# An antibody Fv on the helical surface of CsbD

The binder covers a helical surface of the general stress protein CsbD from Methylobacterium. Alanine, valine, leucine and isoleucine side chains form a nonpolar strip there, bordered by lysines, glutamates and other polar residues. All structures and binding outcomes described here are computational estimates, and none has been measured.

Target sequence: MSSTTDKIKGLANEAVGNVKQGIGNVTDNDKLKAEGKAQELKGETQKTVGDAKDGVKNAADTVKSKL

Starting Fv: VH: EVTLKESGPALVKPTQTLTLTCTFSGFLFNNRHLAIGWIRQPPGKALEWLANIYSGGLIAYNPSLKNRLTISKDTSKNQVVLTMTNMDPVDTATYYCARLEATAYDVWGQGTMVTVSS VL: DIQMTQSPSSLSASVGDRVTITCLASEDINDLLAWYQQKPGKAPKLLIYAASVLQSGVPSRFSGSGSGTDYTLTISSLQPEDFATYYCQQDFDAIVTFGGGTKVEIK

Here is the predicted structure of the unmutated complex.
């Protein structure tokens, strides 16, 4: 799974999580708020994995360029 | 008013490269959750996703077609361009561009019919 | 790739009927699901996003429900203008997949 794929999954989960939290807040639905928060956090985690994969690739590319 | 419009050839010969342009207006393509996507539909058949390009430059392709597809954007012209190589009669379809807001396509172009025949 | 199995492929119903259309995903897609309506010769129109959120301007007789792998579009009282083909769509894995469609015919 590529870093791009993880970043895109992160964007999608952040967006849906934010929508669920907004609806949960307006309707006083604590379960929906919690689900939305969990999904938002999942999106943030997926973005972080994507950023970490880019860091490893950049380090590898730097080593290659010095050879 | 948000609009998208597809432009390109109506007829393409087998093996040729198809280039389609999506011209959009009525919104800024600057929110990281926004993308422009291409979706096609062969006559009488289901929708098939081709590609997305996000405002931030992230790109995703349909894996079964990725070696034939290239998507790019020109933000100054409010355009997204799709190129599909090695066209075949089975690629005959209506091609739509659409705006992805978060996880759903909320605005679609009217579509452009592309026929691939010898 | 996530497969979307939509059922039924077609149905016939009367004005006023409650109509239910189902999409089954091959894996948990965490509410990253949308529903579209398409009339002959026209582009699809978004009805529902995030599994259950009604798009602005869409009549309230349309509703979405479900979670995980099982999702449902319901039309609570079918109207003549609801004659169309309906599609579900997911984008959980950065790869967008549409269901095969459900053609709704008015008797």
């Amino acid at each position: 799974m590529s870093s791009t794929t993880d970043k895109i999954k992160g964007l999608a989960n952040e967006a849906v999580g934010n929508v669920k939290q907004g609806i949960g807040n307006v309707t006083d639905n604590d379960k929906l708020k919690a689900e939305g928060k969990a999904q938002e956090l999942k999106g943030e985690t997926q973005k972080t994995v994507g950023d970490a994969k880019d860091g490893v690739k950049n380090a590898a590319d730097t080593v290659k360029s010095k050879l | 008013e948000v609009t998208l419009k597809e432009s390109g050839p109506a007829l393409v010969k087998p093996t040729q490269t198809l280039t389609l342009t999506c011209t959009f207006s009525g919104f800024l393509f600057n929110n990281r959750h926004l993308a422009i996507g291409w979706i096609r539909q062969p006559p009488g058949k289901a929708l098939e996703w081709l590609a997305n390009i996000y405002s931030g430059g992230l790109i995703a392709y349909n894996p079964s077609l990725k070696n034939r597809l290239t998507i790019s954007k020109d933000t100054s012209k409010n355009q997204v361009v799709l190129t599909m190589t090695n066209m075949d009669p089975v690629d005959t379809a209506t091609y739509y561009c659409a705006r992805l807001e978060a996880t759903a396509y909320d605005v679609w172009g009217q579509g452009t019919m592309v026929t691939v025949s010898s | 790739d996530i497969q979307m199995t939509q059922s039924p492929s077609s149905l016939s119903a009367s004005v006023g009927d409650r109509v239910t259309i189902t999409c089954l995903a091959s894996e948990d897609i965490n509410d990253l699901l949308a529903w579209y309506q398409q009339k002959p010769g026209k582009a699809p129109k978004l009805l529902i996003y995030a599994a259950s959120v009604l798009q602005s301007g869409v009549p309230s007789r349309f509703s979405g429900s479900g979670s995980g792998t099982d999702y449902t579009l319901t039309i609570s009282s079918l109207q003549p203008e609801d004659f169309a083909t309906y599609y579900c769509q997911q984008d959980f894995d950065a790869i967008v997949t549409f269901g095969g469609g459900t053609k709704v015919e008015i008797k």

Binder residues carry H: for the heavy chain or L: for the light chain, and residues without a prefix belong to the target. Numbering is sequential along each chain and follows no antibody scheme.

At the start, the heavy chain covers the stretch from Lys7 to Val16. The light chain reaches from Thr5 to Ile23 and across to Gln39. Each design is built on the best one so far, called the reference, and compared with it.

## Along the nonpolar strip and its lysine border

The first design, H:Y54N + L:V53W, is computed to be unfavorable. In the reference, H:Tyr54 of CDR-H2 lies against Ile8 and Leu11, while L:Val53 of CDR-L2 meets Ile23. Asparagine gives up a broad aromatic surface, and tryptophan needs much more room than valine. Either could be responsible, but the variant cannot be placed reliably on the target, so its contacts are unknown.

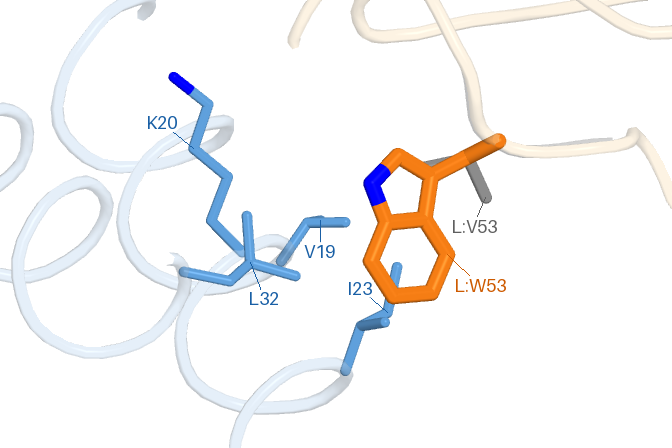
L:V53W, overlaid on the reference pose, with the old side chain in gray, the new one in orange, and target Val19, Lys20, Ile23 and Leu32 in blue. Here and below, any dashes link polar atoms that lie close in one sampled model; the text counts only contacts that most of the models share.

L:Y49E + L:D93E is also computed to be unfavorable. The framework residue L:Tyr49 rests on Val19, whereas L:Asp93 of CDR-L3 only grazes Thr5 and Lys9. The variant's binding geometry is uncertain. Putting a carboxylate beside a valine plausibly costs more than lengthening an existing acid, although this pair does not separate the two.

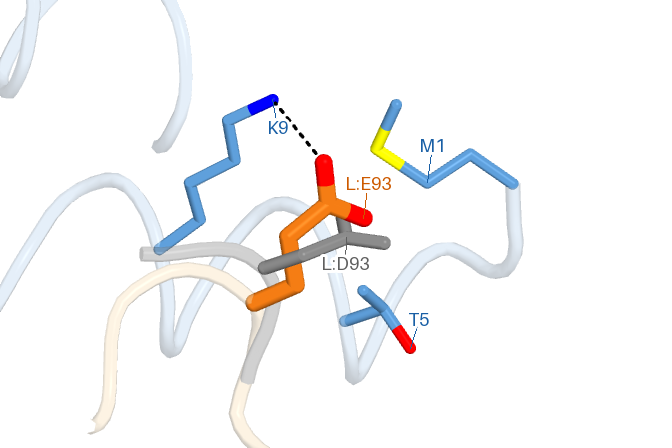
L:D93E beside target Met1, Thr5 and Lys9.

On its own, L:F92Y is computed to be neutral. L:Phe92 in CDR-L3 makes only light contact with Lys9 and Lys42, and the added hydroxyl forms a hydrogen bond to Lys42. Such a bond may do little more than replace one to water. The starting design remains the reference.

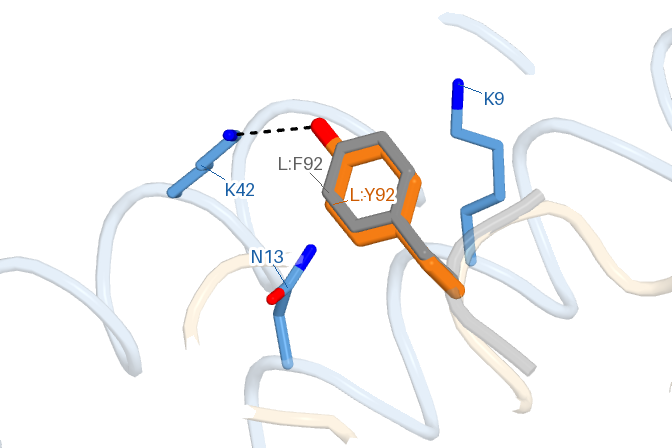
L:F92Y with target Lys9, Asn13 and Lys42.

L:L32I is computed to be favorable and becomes the reference. Leucine at this CDR-L1 position sits against Ala12 and Val16. Isoleucine keeps those contacts and also meets Asn13. The two side chains are isomers, so the gain probably comes from shape: branching closer to the backbone seems to fit this part of the helix more closely.

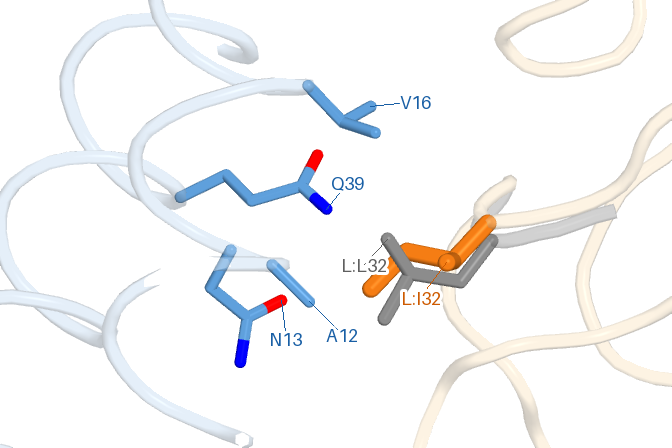
L:L32I among target Ala12, Asn13, Val16 and Gln39.

## CDR-H2 at Ile8, CDR-L1 at Val16 and Lys20

With L:Ile32 carried forward, H:L58D + H:A60E is computed to be strongly unfavorable. H:Leu58 lies across Lys7 and Ile8, and H:Ala60 just reaches Ile8. An acid might look like a good partner for Lys7, but much of a lysine is hydrocarbon, and Ile8 offers a charge nothing in return for lost water. That is a likely reason, though there is no dependable model of the new contacts.

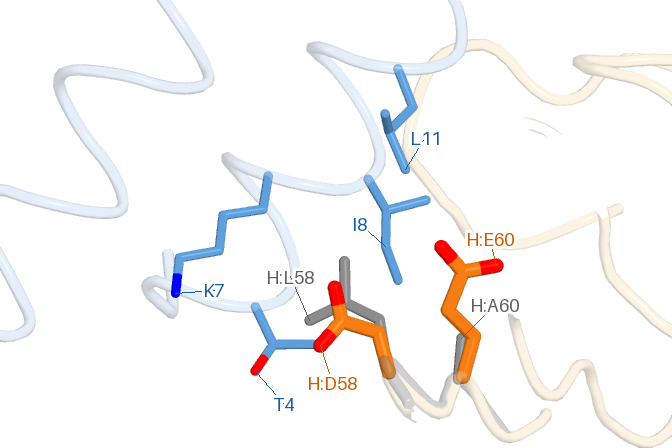
H:L58D + H:A60E, overlaid on the reference pose, near target Thr4, Lys7, Ile8 and Leu11.

For L:D31P + L:Y49R, the computed outcome is unfavorable. L:Asp31 of CDR-L1 lies against Lys20 and forms a salt bridge with it, despite the like charge of nearby Glu35. Proline loses the bridge and only skims Lys20 and Gln39. L:Arg49 finds no lasting partner where tyrosine covered Val19. Packing also disappears between L:Asn30 and Gln39 and between L:Ala50 and Val16, so the cost may be spread across both loops.

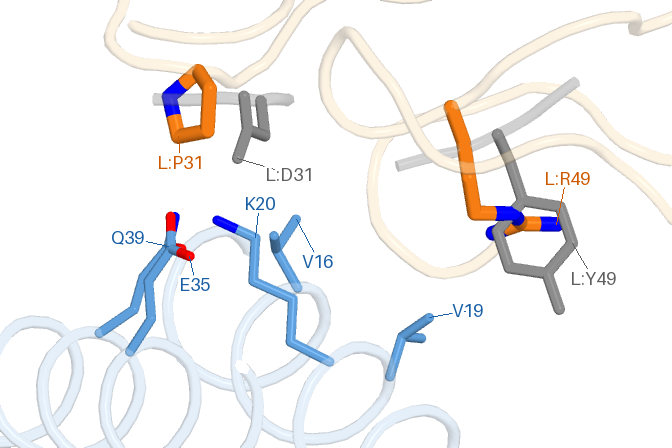
L:D31P + L:Y49R with target Val16, Val19, Lys20, Glu35 and Gln39.

H:A60F + L:I32M is computed to be strongly unfavorable. One change puts a large ring where alanine brushes Ile8. The other replaces the branched side chain on Ala12, Asn13 and Val16 with a longer, flexible one. No trustworthy pose emerges. Both replacements are nonpolar, which suggests that at least one of these sites is selective about size or shape.

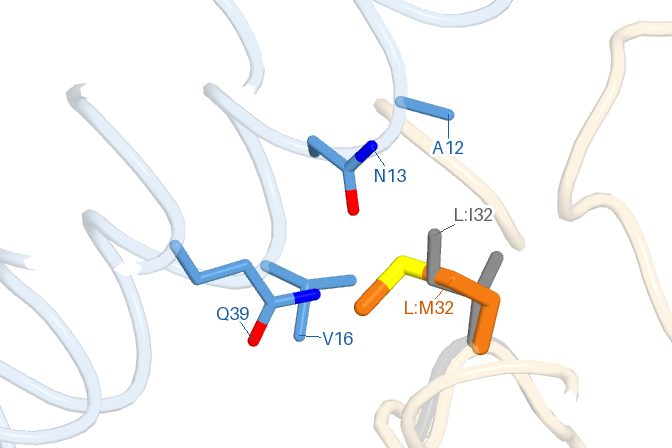
L:I32M, overlaid on the reference pose, beside target Ala12, Asn13, Val16 and Gln39.

The CDR-H2 pair H:Y54E + H:L58T is likewise computed to be strongly unfavorable. Together, the tyrosine and leucine cover Lys7, Ile8 and Leu11. Glutamate brings charge to that patch, and threonine is shorter and more polar than leucine. Lost nonpolar packing is the natural inference, although the variant's placement is too uncertain to confirm it.

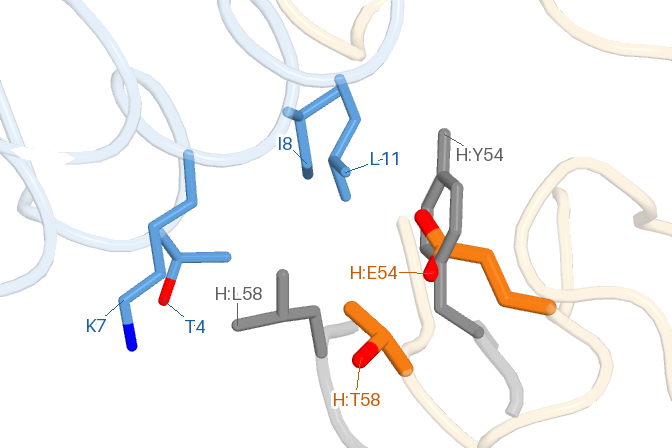
H:Y54E + H:L58T facing target Thr4, Lys7, Ile8 and Leu11.

## Around the middle of the strip

The single change H:A102P is computed to be unfavorable. Alanine in this CDR-H3 position hardly reaches Ala15, and proline packs against it more fully. Elsewhere, however, H:His33 loses the hydrogen bond it makes to Glu14 in the reference. Proline restricts the backbone and may shift the neighboring loops, so a local gain in contact can come at a price elsewhere.

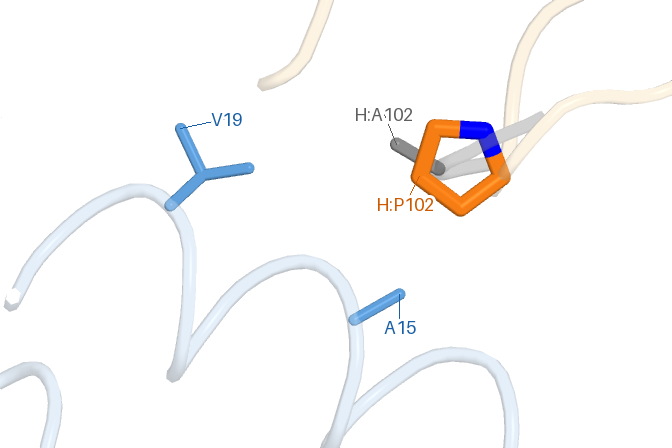
H:A102P next to target Ala15 and Val19.

Together, L:I32Y + L:A94S are computed to be strongly unfavorable. L:Ile32 fits against Ala12, Asn13 and Val16, and L:Ala94 of CDR-L3 sits against Thr5 and Ile8. Tyrosine may be too bulky for the first site, while serine adds a hydroxyl to a largely nonpolar contact. The prediction settles on no clear arrangement, and neither change can be blamed alone.

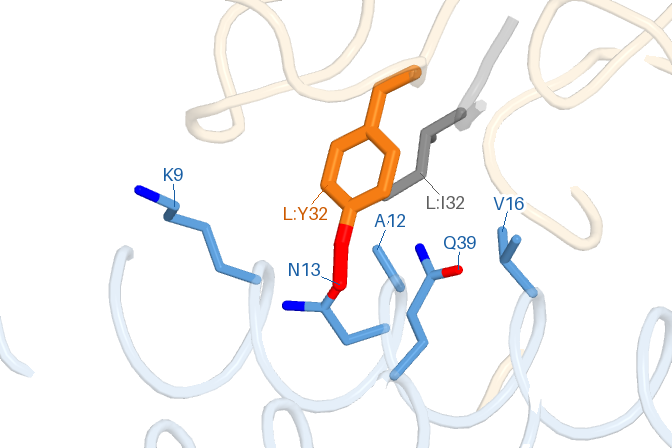
L:I32Y with target Lys9, Ala12, Asn13, Val16 and Gln39.

In CDR-H1, H:N30S + H:R32K is computed to be neutral and is not kept. Neither H:Asn30 nor its replacement touches the target consistently. H:Lys32 does what the arginine does, lying along Leu11 and forming a salt bridge with Glu14. The arginine's close approach to the positive Lys47 is gone, with no evident benefit.

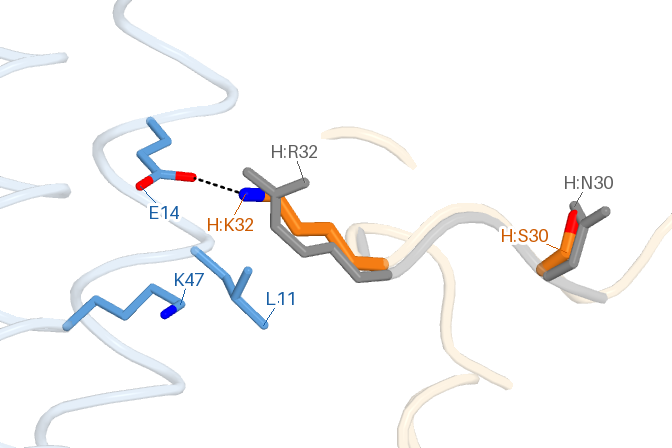
H:N30S + H:R32K with target Leu11, Glu14 and Lys47.

L:D31S + L:I32L is computed to be unfavorable. Serine keeps only a glancing contact with Lys20 and cannot form the salt bridge. Leucine retains Ala12 and Val16 but gives up Asn13, and L:Asn30 no longer packs against Gln39. The earlier single change already favors isoleucine over leucine, so it is unclear how much the serine adds to the loss.

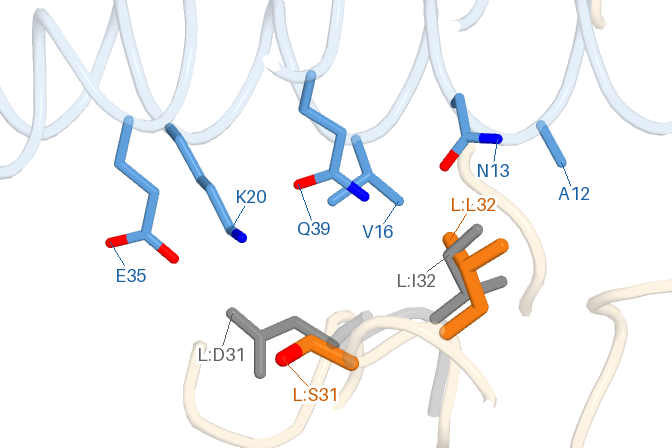
L:D31S + L:I32L near target Ala12, Asn13, Val16, Lys20, Glu35 and Gln39.

H:T103S + L:F92A is computed to be strongly favorable, and both changes join L:Ile32 in the reference. H:Thr103 of CDR-H3 presses against Ala12 and Val16, which serine only brushes. L:Phe92 has faint contacts with Lys9, Asn13 and Lys42, and alanine keeps just the one with Lys9. L:Asn30 also loses its packing against Gln39, as does L:Ala50 against Val16. These thinner contacts do not explain the gain. Smaller side chains might relieve crowding, but that is conjecture, and the credit belongs to the pair.

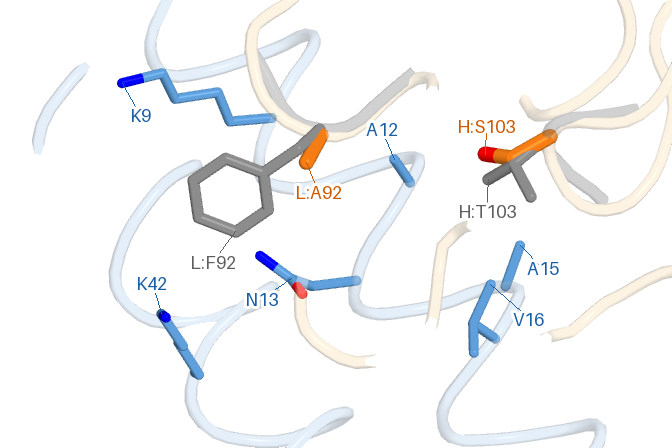
H:T103S + L:F92A with target Lys9, Ala12, Asn13, Ala15, Val16 and Lys42.

## Leu11 and the polar flanks

Against this reference, H:R32K is computed to be neutral, so arginine stays. Lysine still lies along Leu11, but here it lacks the salt bridge to Glu14 and comes close to the like charge of Lys47. The unchanged outcome suggests that this particular bridge contributes little.

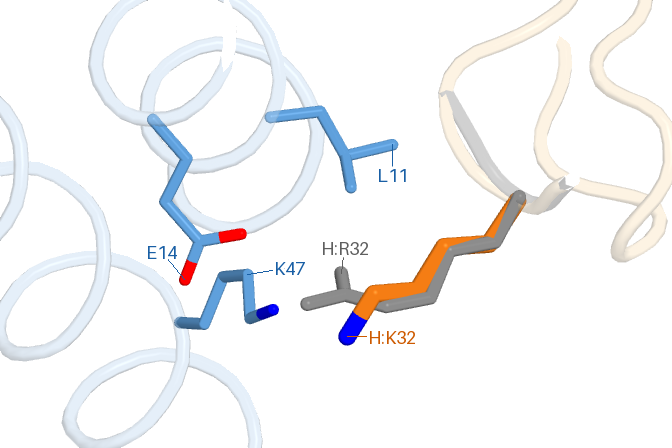
H:R32K beside target Leu11, Glu14 and Lys47.

L:D93E alone is also computed to be neutral and is not carried forward. Aspartate scarcely reaches Lys9, while the longer glutamate lies against it and forms a salt bridge. The cost of ordering and desolvating two flexible charged groups may cancel their attraction. The result points to L:Y49E as the likelier problem in the earlier pair, although the reference has since changed.

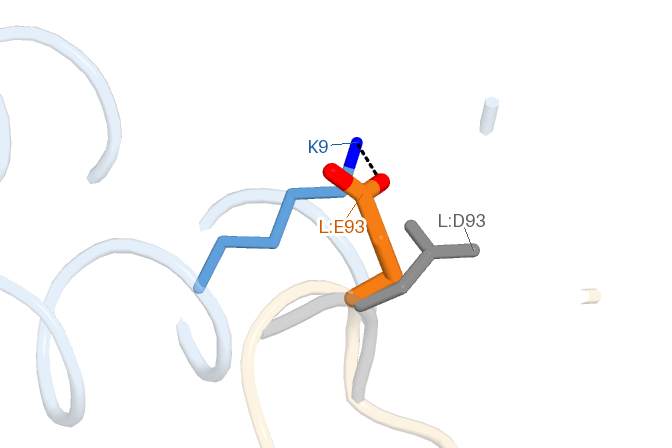
L:D93E next to target Lys9.

The combination H:Y54D + L:D93L is computed to be unfavorable. Where H:Tyr54 covers Ile8 and Leu11, aspartate retains only a slight touch on Leu11. L:Leu93 remains as marginal at Lys9 as the aspartate it replaces. New packing between H:His33 and Glu14 does not make up the difference. The contacts suggest that the missing ring is the main cost, though it is not tested alone.

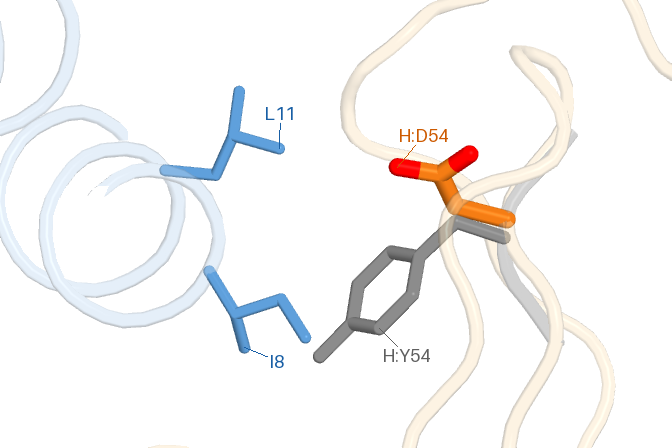
H:Y54D facing target Ile8 and Leu11.

In CDR-L1, L:N30L + L:I32Y is computed to be strongly unfavorable. L:Asn30 has a backbone hydrogen bond to Gln39, and L:Ile32 covers Ala12, Asn13 and Val16. The variant has no reliable pose from which to read new contacts. Both designs containing L:Tyr32 fare much worse than their references, which is consistent with crowding, but each carries a second change.

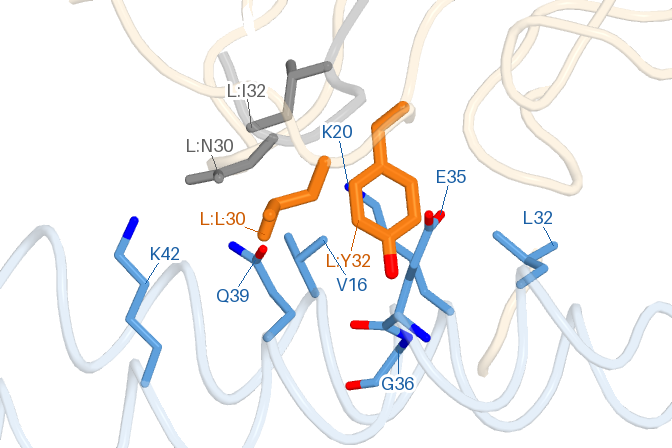
L:N30L + L:I32Y with target residues including Val16, Lys20, Glu35, Gln39 and Lys42.

## The whole interface

The best design of the series is the starting Fv with L:L32I + H:T103S + L:F92A. It is computed to be far more favorable than the start, and its interface is predicted with moderate confidence.

Final Fv: VH: EVTLKESGPALVKPTQTLTLTCTFSGFLFNNRHLAIGWIRQPPGKALEWLANIYSGGLIAYNPSLKNRLTISKDTSKNQVVLTMTNMDPVDTATYYCARLEASAYDVWGQGTMVTVSS VL: DIQMTQSPSSLSASVGDRVTITCLASEDINDILAWYQQKPGKAPKLLIYAASVLQSGVPSRFSGSGSGTDYTLTISSLQPEDFATYYCQQDADAIVTFGGGTKVEIK

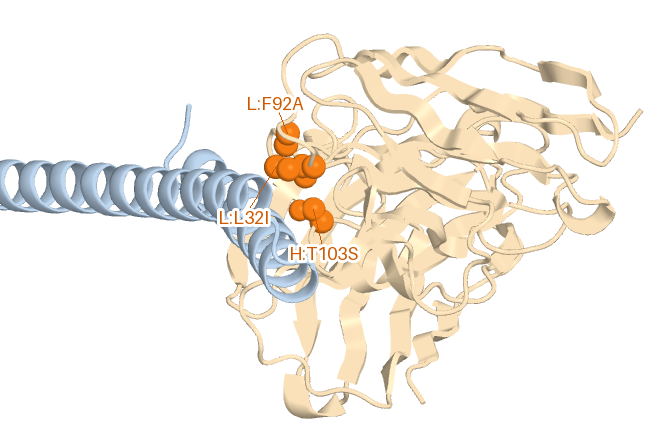
The final complex, with the target in pale blue, the binder in pale orange, and the side chains that differ from the start as orange spheres.

The predictions favor well-fitted nonpolar cover along the target's strip. H:Tyr54 and H:Leu58 supply a ring and an aliphatic chain over Lys7, Ile8 and Leu11, with the small L:Ala94 at Thr5 and Ile8. In the middle, L:Ile32 is preferred to leucine. Farther along, L:Tyr49 and L:Ala50 meet Val19, and L:Val53 meets Ile23. The small side chains of H:Ser103 and L:Ala92 are favored as a pair.

On the flanks, the favored design keeps an acid, L:Asp31, opposite Lys20, along with hydrogen bonds from H:His33 to Glu14 and from L:Asn30 to Gln39. H:Arg32 can be exchanged for lysine, and extra polar bonds to Lys9 or Lys42 bring no predicted gain.

The predictions argue against proline in place of H:Ala102. With less certainty, because the evidence comes from paired changes, they also argue against removing the acid at Lys20, replacing L:Ile32 with a longer or bulkier side chain, and putting charged or small polar residues where H:Tyr54, H:Leu58 and L:Tyr49 cover the nonpolar strip.